Researcher: The target is a DUF2007 domain-containing protein from a Deltaproteobacteria bacterium, and the binder is an 81-residue minibinder.

Target sequence: MFETLEGVYATGDLFAIEVAKGVLESNGVFARIKEAGASPYPVSVVTGLADRILLTYPESAKRARELLRLAEEDGVLSGGSLLEG
Starting binder sequence: MSEAEREKERQNRALIRVAQLLQRAAEIHGVPLESLYSIRRYIRYLMRRNQDNPENMAILRELEREADVLVAEGERAAAAQ

Backbone model:
Amino acid sequence: MFETLEGVYATGDLFAIEVAKGVLESNGVFARIKEAGASPYPVSVVTGLADRILLTYPESAKRARELLRLAEEDGVLSGGSLLEG
Amino acid sequence: MSEAEREKERQNRALIRVAQLLQRAAEIHGVPLESLYSIRRYIRYLMRRNQDNPENMAILRELEREADVLVAEGERAAAAQ
Repeated sequence: MFETLEGVYATGDLFAIEVAKGVLESNGVFARIKEAGASPYPVSVVTGLADRILLTYPESAKRARELLRLAEEDGVLSGGSLLEG
Repeated sequence: MSEAEREKERQNRALIRVAQLLQRAAEIHGVPLESLYSIRRYIRYLMRRNQDNPENMAILRELEREADVLVAEGERAAAAQ
């Protein structure tokens, strides 16, 4: 069974996206990086300069966003955008 | 496999991945300073999660020192411009 993945975070910084992926994975949340132009997944106008999207399973998306928001508050992440489902 | 064993494996994989990321940052000229700060903060985030694992803490302290070197180099380059 194949599931559609949901975008949760966007940035143009290849190091920031890897850190965001690391935050999710270290907490047991599946994460995959999609580069712009390789997927039909929509990217918001707000992230128009962001060419990397962090994806997860839809059922994990709420937890993923919470983890990433906390990471932003902690200063681990900056300069990217949390994506609304 | 127990939840404790799964957590340990997750943390071990995270260490390997952040070491690889730091190596990539060291090999690339002109990595943005903001990116280097983010990597260093992520190392510290992992340290908080691995406080009870002395072997992992030793590795993370070494990675933090390496990140400090890259940050210092980036700060000097920024100040020279």

Modeller: The structures and the verdicts here are all computed; no affinity has been measured.

Researcher: The first mutant carries one substitution, A25L. A25 is in the binder's helix 1 and packs on the target's F15. What does a larger side chain do there?

Modeller: It strongly underperforms in silico, so the starting design remains the running best. L25 still packs on F15, and the binder's R10 and E34 pick up contacts with the target's S26 and S78. However, the binder's S38 loses its H-bond to the backbone of V76. Leucine is probably too bulky for a spot that alanine fills.

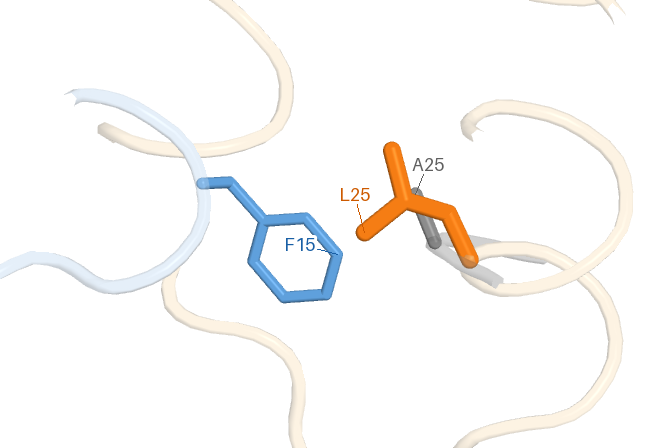
Close-up of A25L with the target's F15; the old side chain is gray, the new one orange and the target's residues blue. Dashes in these pictures mark polar contacts in a single prediction; the text counts only contacts that most of the models share.

Researcher: Next come four substitutions together: Q11E, A14G, L46M and R48S. In the binder's helix 1, Q11 makes an H-bond to the backbone of the target's S26, and A14 sits at the edge of that residue. In helix 2, L46 also grazes S26, while R48 forms a salt bridge with D74.

Modeller: This mutant underperforms in silico, and the running best is unchanged. E11, G14 and S48 hold no steady contact with the target, and M46 only grazes S26. The binder's R17 gains a salt bridge with the target's E18 but lies close to K21, a like charge. Elsewhere, Y42 and R49 lose H-bonds. The lost polar contacts are a likely cause, though the four changes can't be separated.

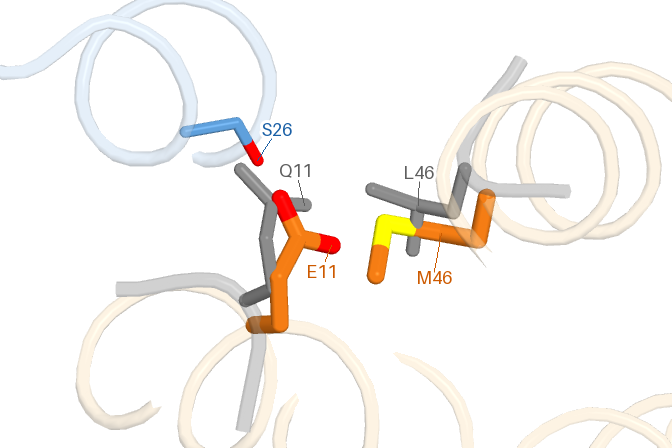
Close-up of Q11E and L46M with the target's S26.

Researcher: What about R17K, L21I, Y45F and R48V? In helix 1, R17 pairs with the target's E25 and L21 packs on F15 and E18. In helix 2, Y45 packs on V23 and V76 with an H-bond to N27, and R48 holds its salt bridge with D74.

Modeller: It is expected to hurt badly, and the running best stays. The model finds no placement of this mutant that can be trusted, so there are no new contacts to read. Four contacting residues change at once, and nothing shows which one matters most.

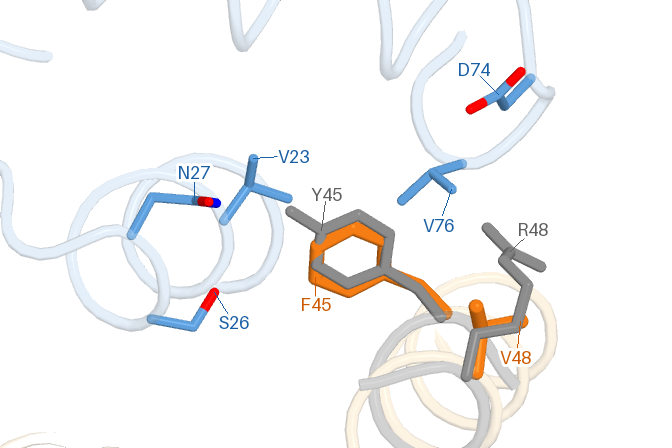
Close-up of Y45F and R48V with the target's V23, S26, N27, D74 and V76.

Researcher: The next mutant tests position 21 alone, with L21T. L21 packs on the target's F15 and E18.

Modeller: That single substitution strongly underperforms in silico, and the running best holds. T21 reaches F15 and E18 only marginally. Threonine is smaller and more polar than leucine, so the likely loss is greasy contact with the aromatic F15.

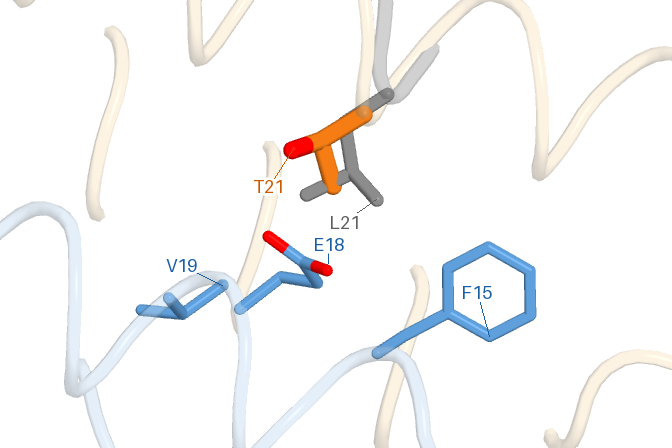
Close-up of L21T with the target's F15, E18 and V19.

Researcher: Now R24Q, A25M, Y45H and L46Q. R24, in helix 1, lies at the margin of the target's L14, F15 and E18, and A25 packs on F15. In helix 2, Y45 contacts V23, V76 and N27, and L46 skims S26.

Modeller: The prediction is far worse than for the running best, which stays in place. Again the mutant has no reliable pose, so its contacts can't be described. A25M puts another larger side chain where A25L does poorly, which may contribute, but the other three changes could matter as much.

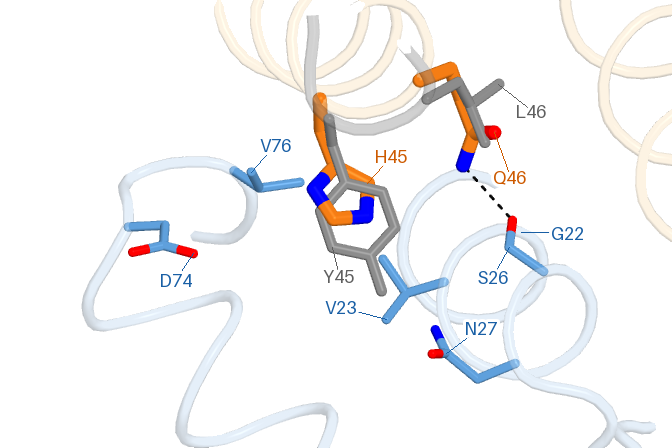
Close-up of Y45H and L46Q with the target's G22, V23, S26, N27, D74 and V76.

Researcher: A pair follows: R17K and Y42L. R17 forms a salt bridge with the target's E25. Y42, in helix 2, packs on V19, G22, V23 and V76 and makes an H-bond to the backbone of G22.

Modeller: The pair is expected to hurt, and the running best doesn't change. K17 loses the salt bridge and lies near the target's K21, a like charge. L42 keeps V19 and G22 but gives up V23, V76 and the H-bond. The binder's S38 also loses its H-bond to the backbone of V76. Leucine probably covers less of this surface than an aromatic ring does, but R17K may share the blame.

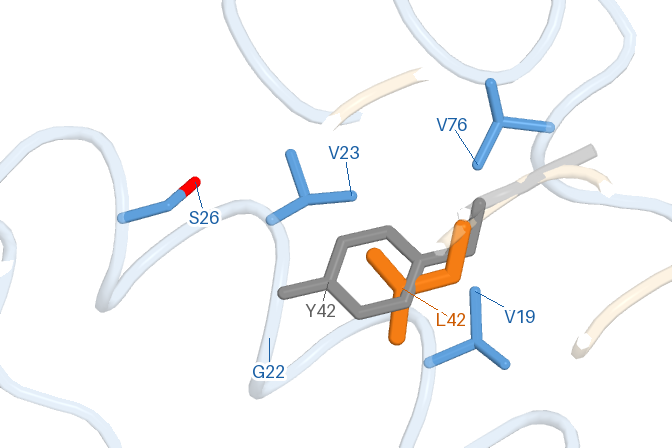
Close-up of Y42L with the target's V19, G22, V23, S26 and V76.

Researcher: Then E7N with V18T, both in helix 1. E7 is only at the fringe of the target's S26, and the binder's V18 has no steady contact with the target.

Modeller: This mutant outperforms the running best in silico and replaces it, so N7 and T18 are carried forward. Neither position changes its own contacts. Elsewhere, the binder's E34 gains an H-bond to the target's S78, while R17 now lies close to K21 as well as E25. The new H-bond may help, but the contacts don't really explain the gain, nor do they divide it between the two substitutions.

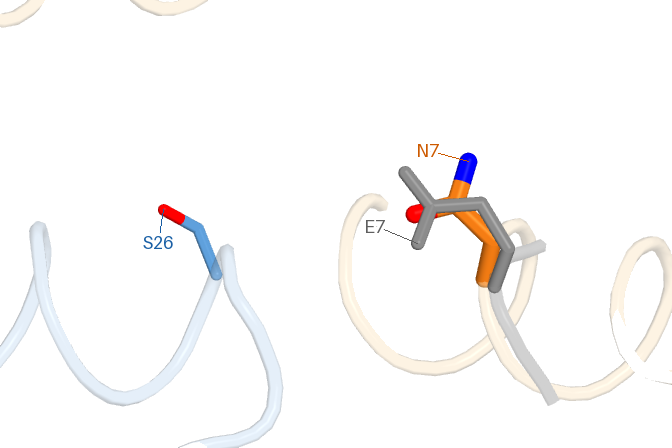
Close-up of E7N with the target's S26.

Researcher: On that new background, the next mutant has Q11S, R17W, A25F and Y45E. Q11 makes its H-bond to the backbone of S26, R17 pairs with E25 near K21, A25 packs on F15, and Y45 packs on V23 and V76 with an H-bond to N27.

Modeller: It falls far below the running best in silico and isn't kept. The model can't place it with any certainty. Y45E puts a negative charge where an aromatic ring meets two valines, a plausible problem, but the other three substitutions are just as open to suspicion.

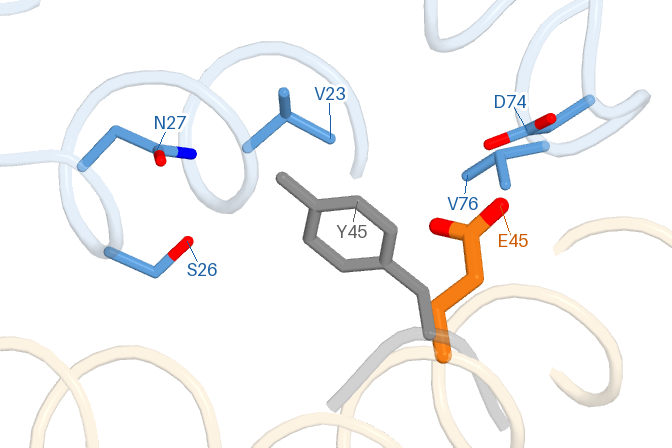
Close-up of Y45E, with the mutant laid onto the earlier design's pose, and the target's V23, S26, N27, D74 and V76.

Researcher: Next are R10M, R17F, V31I and R49N. R10, in helix 1, packs on the target's G28. R17 has E25 and K21 as neighbours, V31 packs on F15 from a loop, and R49, in helix 2, makes H-bonds to N27 and to the backbone of S26.

Modeller: The set underperforms in silico, leaving the running best as it was. M10 still packs on G28 and I31 on F15, and F17 now packs on the target's E18 and G22. N49, however, has no steady contact, and the binder's S38 loses its H-bond to the backbone of V76. The shorter side chain at 49 may be the main cost, but that can't be isolated here.

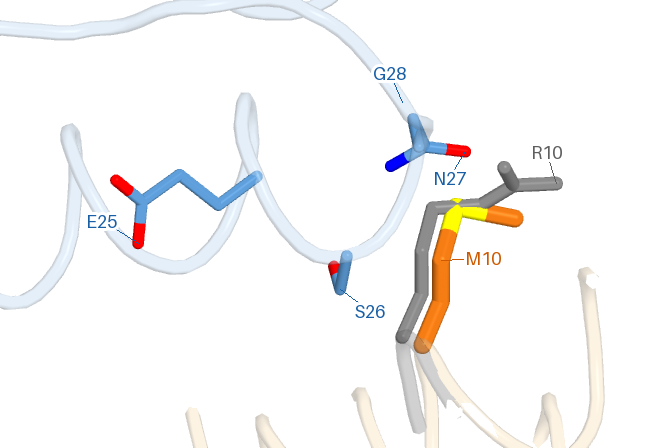
Close-up of R10M with the target's E25, S26, N27 and G28.

Researcher: Position 17 now changes alone, by R17D. This arginine has a salt bridge with the target's E25 but also lies near K21, which carries the same charge. What does reversing its charge do?

Modeller: R17D is expected to help, and D17 joins the running best. That is surprising on contacts alone: the salt bridge is gone, and D17 sits close to E25, a like charge. Moving a positive charge away from K21 may be part of the answer, but the contacts don't account for the gain.

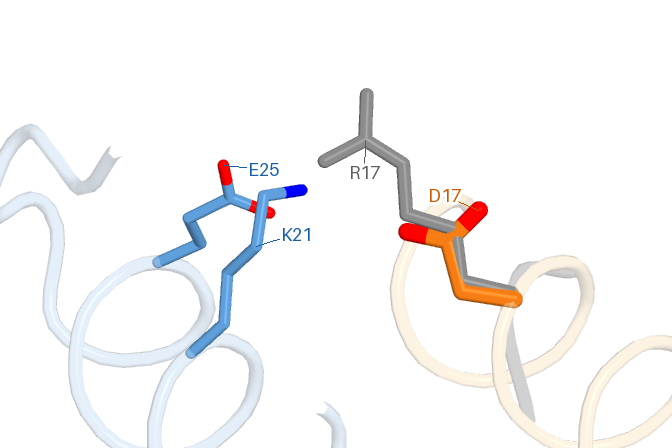
Close-up of R17D with the target's K21 and E25.

Researcher: Back to position 21, with L21R as the only substitution. L21 packs on the target's F15 and E18.

Modeller: L21R strongly underperforms in silico, and the running best stays. No dependable pose emerges. A long, charged side chain probably can't replace leucine against F15, even with the negatively charged E18 nearby.

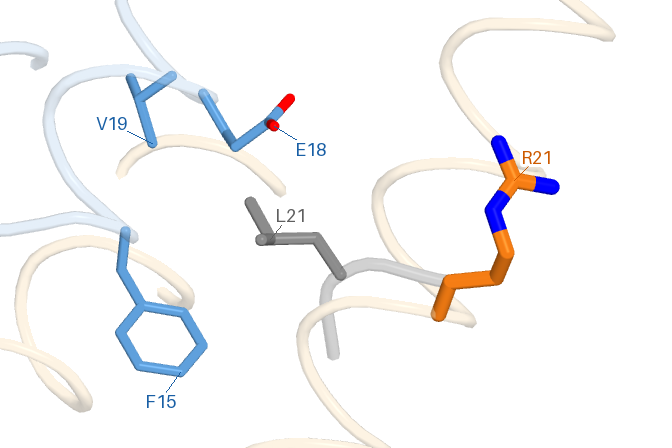
Close-up of L21R with the target's F15, E18 and V19.

Researcher: The next mutant is L46F, alone. L46 is in helix 2 and makes only slight contact with the target's S26.

Modeller: It is expected to hurt badly, so L46 is retained. F46 does pack on S26, but the binder's Y42 loses its H-bond to the backbone of G22, and Y45 loses its packing on V23. The larger ring probably disturbs its neighbours, costing more than its own new contact brings.

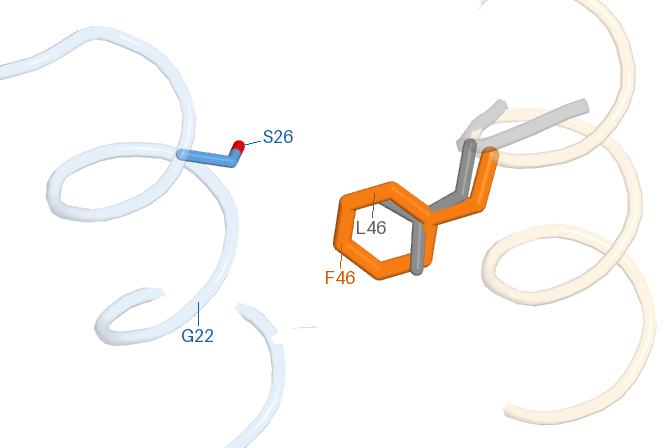
Close-up of L46F with the target's G22 and S26.

Researcher: R48K keeps the positive charge but swaps the side chain. R48, in helix 2, has a salt bridge with the target's D74.

Modeller: The mutant scores level with the running best in silico, so R48 is left in place. K48 has no steady contact with the target. The salt bridge with D74 therefore seems to contribute little to the prediction, at least when the positive charge is kept.

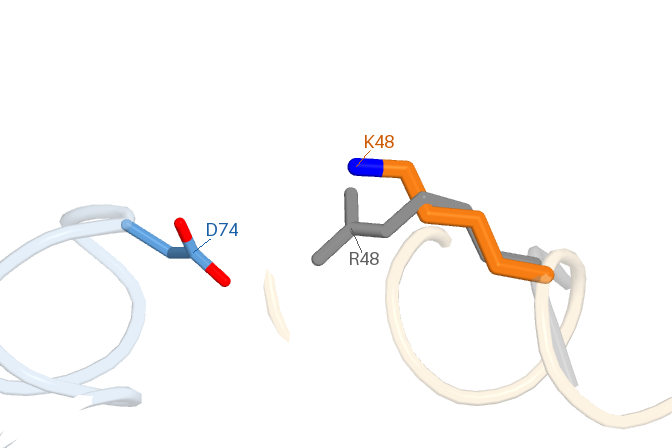
Close-up of R48K with the target's D74.

Researcher: And R24M? In the running best, R24 forms a salt bridge with the target's E18.

Modeller: There is no real change in silico, and the running best is kept. M24 packs on the target's L14 and F15 in place of the salt bridge, while the binder's Y45 loses its packing on V76. Greasy contact probably makes up for the lost charge pairing.

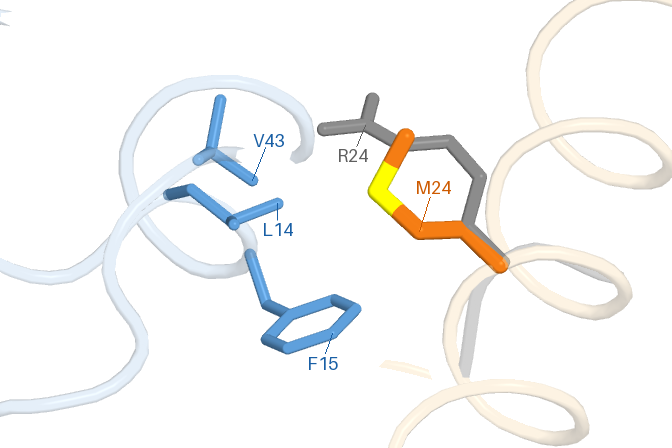
Close-up of R24M, with the old binder laid onto the new pose, and the target's L14, F15 and V43.

Researcher: Four more arrive together: S38T, I39V, Y42F and A78I. In helix 2, S38 makes an H-bond to the backbone of V76, I39 packs on F15, and Y42 packs on V19, G22, V23 and V76 with an H-bond to the backbone of G22. A78, in helix 3, has no steady contact with the target.

Modeller: This mutant outperforms in silico, and all four substitutions enter the running best. F42 keeps every packing contact Y42 had, without the H-bond. T38 gives up its H-bond but packs on V19, V39 stays on F15, and I78 remains off the target. The binder's R41 no longer packs on G75. Preserving the aromatic ring at 42 is probably what makes the lost hydroxyl tolerable, but the gain belongs to the set.

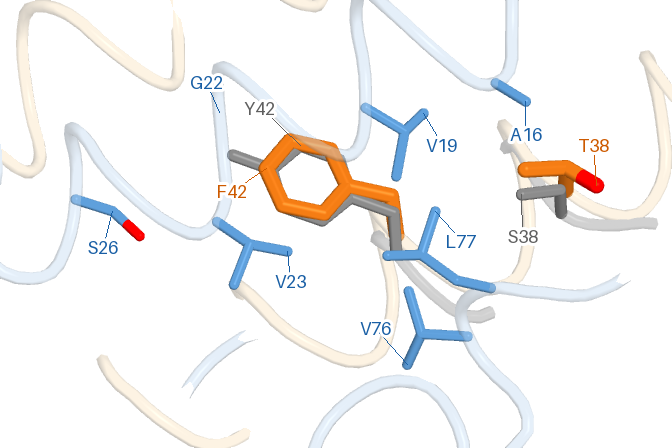
Close-up of Y42F and S38T with the target's A16, V19, G22, V23, S26, V76 and L77.

Researcher: Now E34I and L46K, both in helix 2. E34 makes an H-bond to the target's S78, and L46 touches S26 only lightly.

Modeller: The pair strongly underperforms in silico and is dropped. K46 gains an H-bond to S26, but I34 has no steady contact. The binder's R10 loses its packing on S26 and G28, and Q11 loses its H-bond to the backbone of S26. One new polar contact probably doesn't repay those losses, whichever substitution causes them.

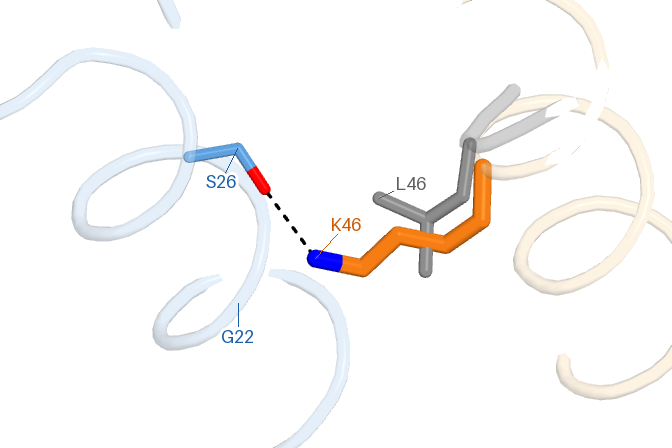
Close-up of L46K with the target's G22 and S26.

Researcher: The next mutant has I28M, V39I, R44G and M47R. The binder's I28, in a loop, brushes L14 and F15, and V39 packs on F15. R44 and M47, both in helix 2, have no steady contact with the target.

Modeller: It neither helps nor hurts noticeably in silico, and the running best stays. M28 now packs on F15, and I39 packs there just as V39 does. G44 and R47 remain off the target. Valine and isoleucine are both greasy and similar in shape, so they may be interchangeable at 39, though small opposing effects could be hidden in the set.

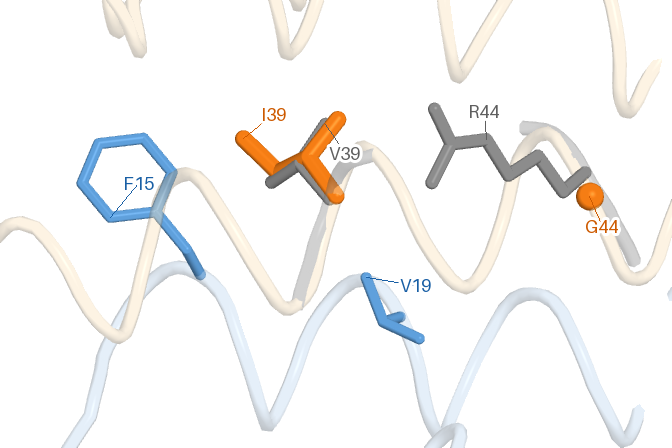
Close-up of V39I and R44G with the target's F15 and V19.

Researcher: What happens with V31Q, S35L, R41H and Y45R? V31 packs on F15, and S35 packs there too while making an H-bond to D13. R41 makes an H-bond to the backbone of G75 and packs on V76. Y45 packs on V23 and V76 with an H-bond to N27.

Modeller: The set is expected to hurt badly, and the running best is untouched. The model offers no trustworthy placement. Y45R swaps an aromatic ring for a charge beside two valines, which probably doesn't help, but all four altered residues have contacts to lose.

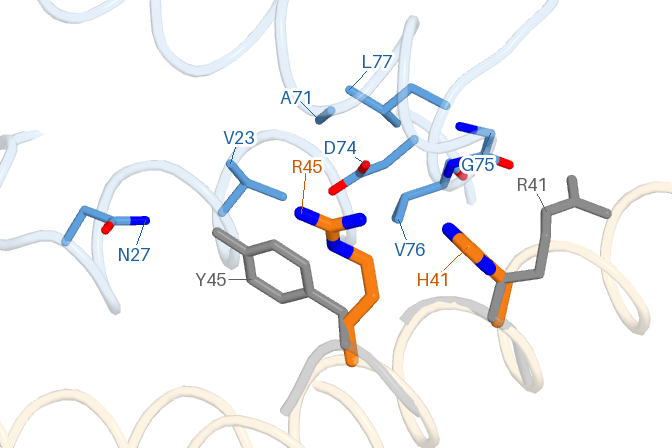
Close-up of Y45R and R41H, with the mutant laid onto the earlier design's pose, and the target's V23, N27, A71, D74, G75, V76 and L77.

Researcher: Then V39E with Y45V. V39 packs on the target's F15, and Y45 contacts V23, V76 and N27.

Modeller: The pair strongly underperforms in silico, so neither is carried forward. The whole pose shifts. E39 still touches F15, and V45 packs on G75 and V76 but loses V23 and N27. The binder's Q11 trades its H-bond to the backbone of S26 for one to N27, and R10 loses S26 and G28. A charge against F15 and a smaller side chain at 45 are both likely faults, and the pair doesn't separate them.

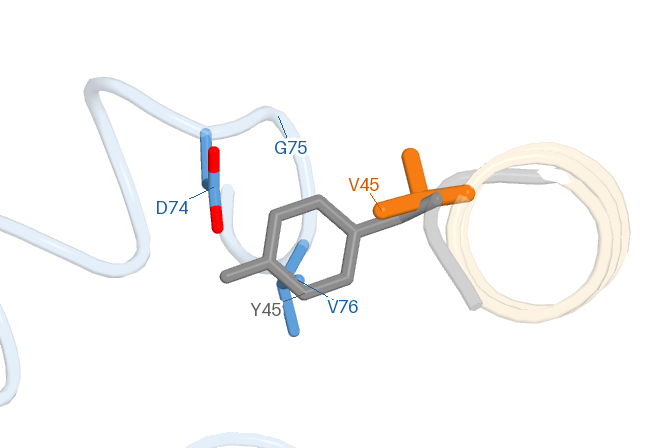
Close-up of Y45V, with the old binder laid onto the new pose, and the target's D74, G75 and V76.

Researcher: Where does that leave the best design?

Modeller: It is the mutant that brought in S38T, I39V, Y42F and A78I, on top of E7N, V18T and R17D. It is predicted to be far better than the start, with a confident modelled interface.

Final binder sequence: MSEAERNKERQNRALIDTAQLLQRAAEIHGVPLESLYTVRRFIRYLMRRNQDNPENMAILRELEREADVLVAEGERAIAAQ

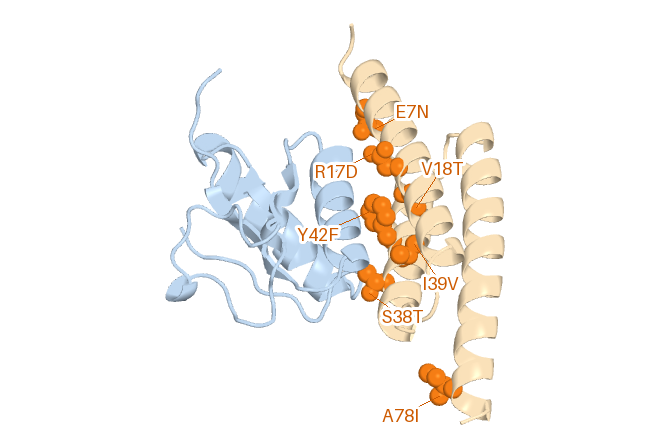
The whole final complex, with the target pale blue, the binder pale orange, and the side chains that differ from the start shown as orange spheres.

Researcher: What does this target want from a binder?

Modeller: The predictions favor a greasy, closely fitted centre around the target's F15. Binder position 21 is the clearest case: it wants leucine, since threonine or arginine alone is strongly disfavored. Position 25 wants something as small as alanine, because leucine alone costs a lot. Position 39 appears to accept valine or isoleucine, and glutamate there appears only in a failing pair.

Beside V19, G22, V23 and V76, position 42 seems to want an aromatic ring. Phenylalanine sits there in the best design, while leucine appears in a weaker pair. Keep tyrosine at 45, where it reaches V23, V76 and N27. Every set that replaces it does far worse, though it is never tested alone. Keep leucine at 46 too: phenylalanine alone is strongly disfavored, even though leucine itself hardly touches the target.

Around the edge, Q11 and R49 offer H-bonds near S26 and N27, and are worth keeping on weaker evidence, since they change only within sets. Charge pairs deserve less trust. Losing the one at 48 to lysine, or the one at 24 to methionine, makes little difference, and aspartate at 17 is favored despite sitting near E25. So avoid bulk at 25, polar or charged replacements at 21, and any assumption that one more contact means a better predicted binder.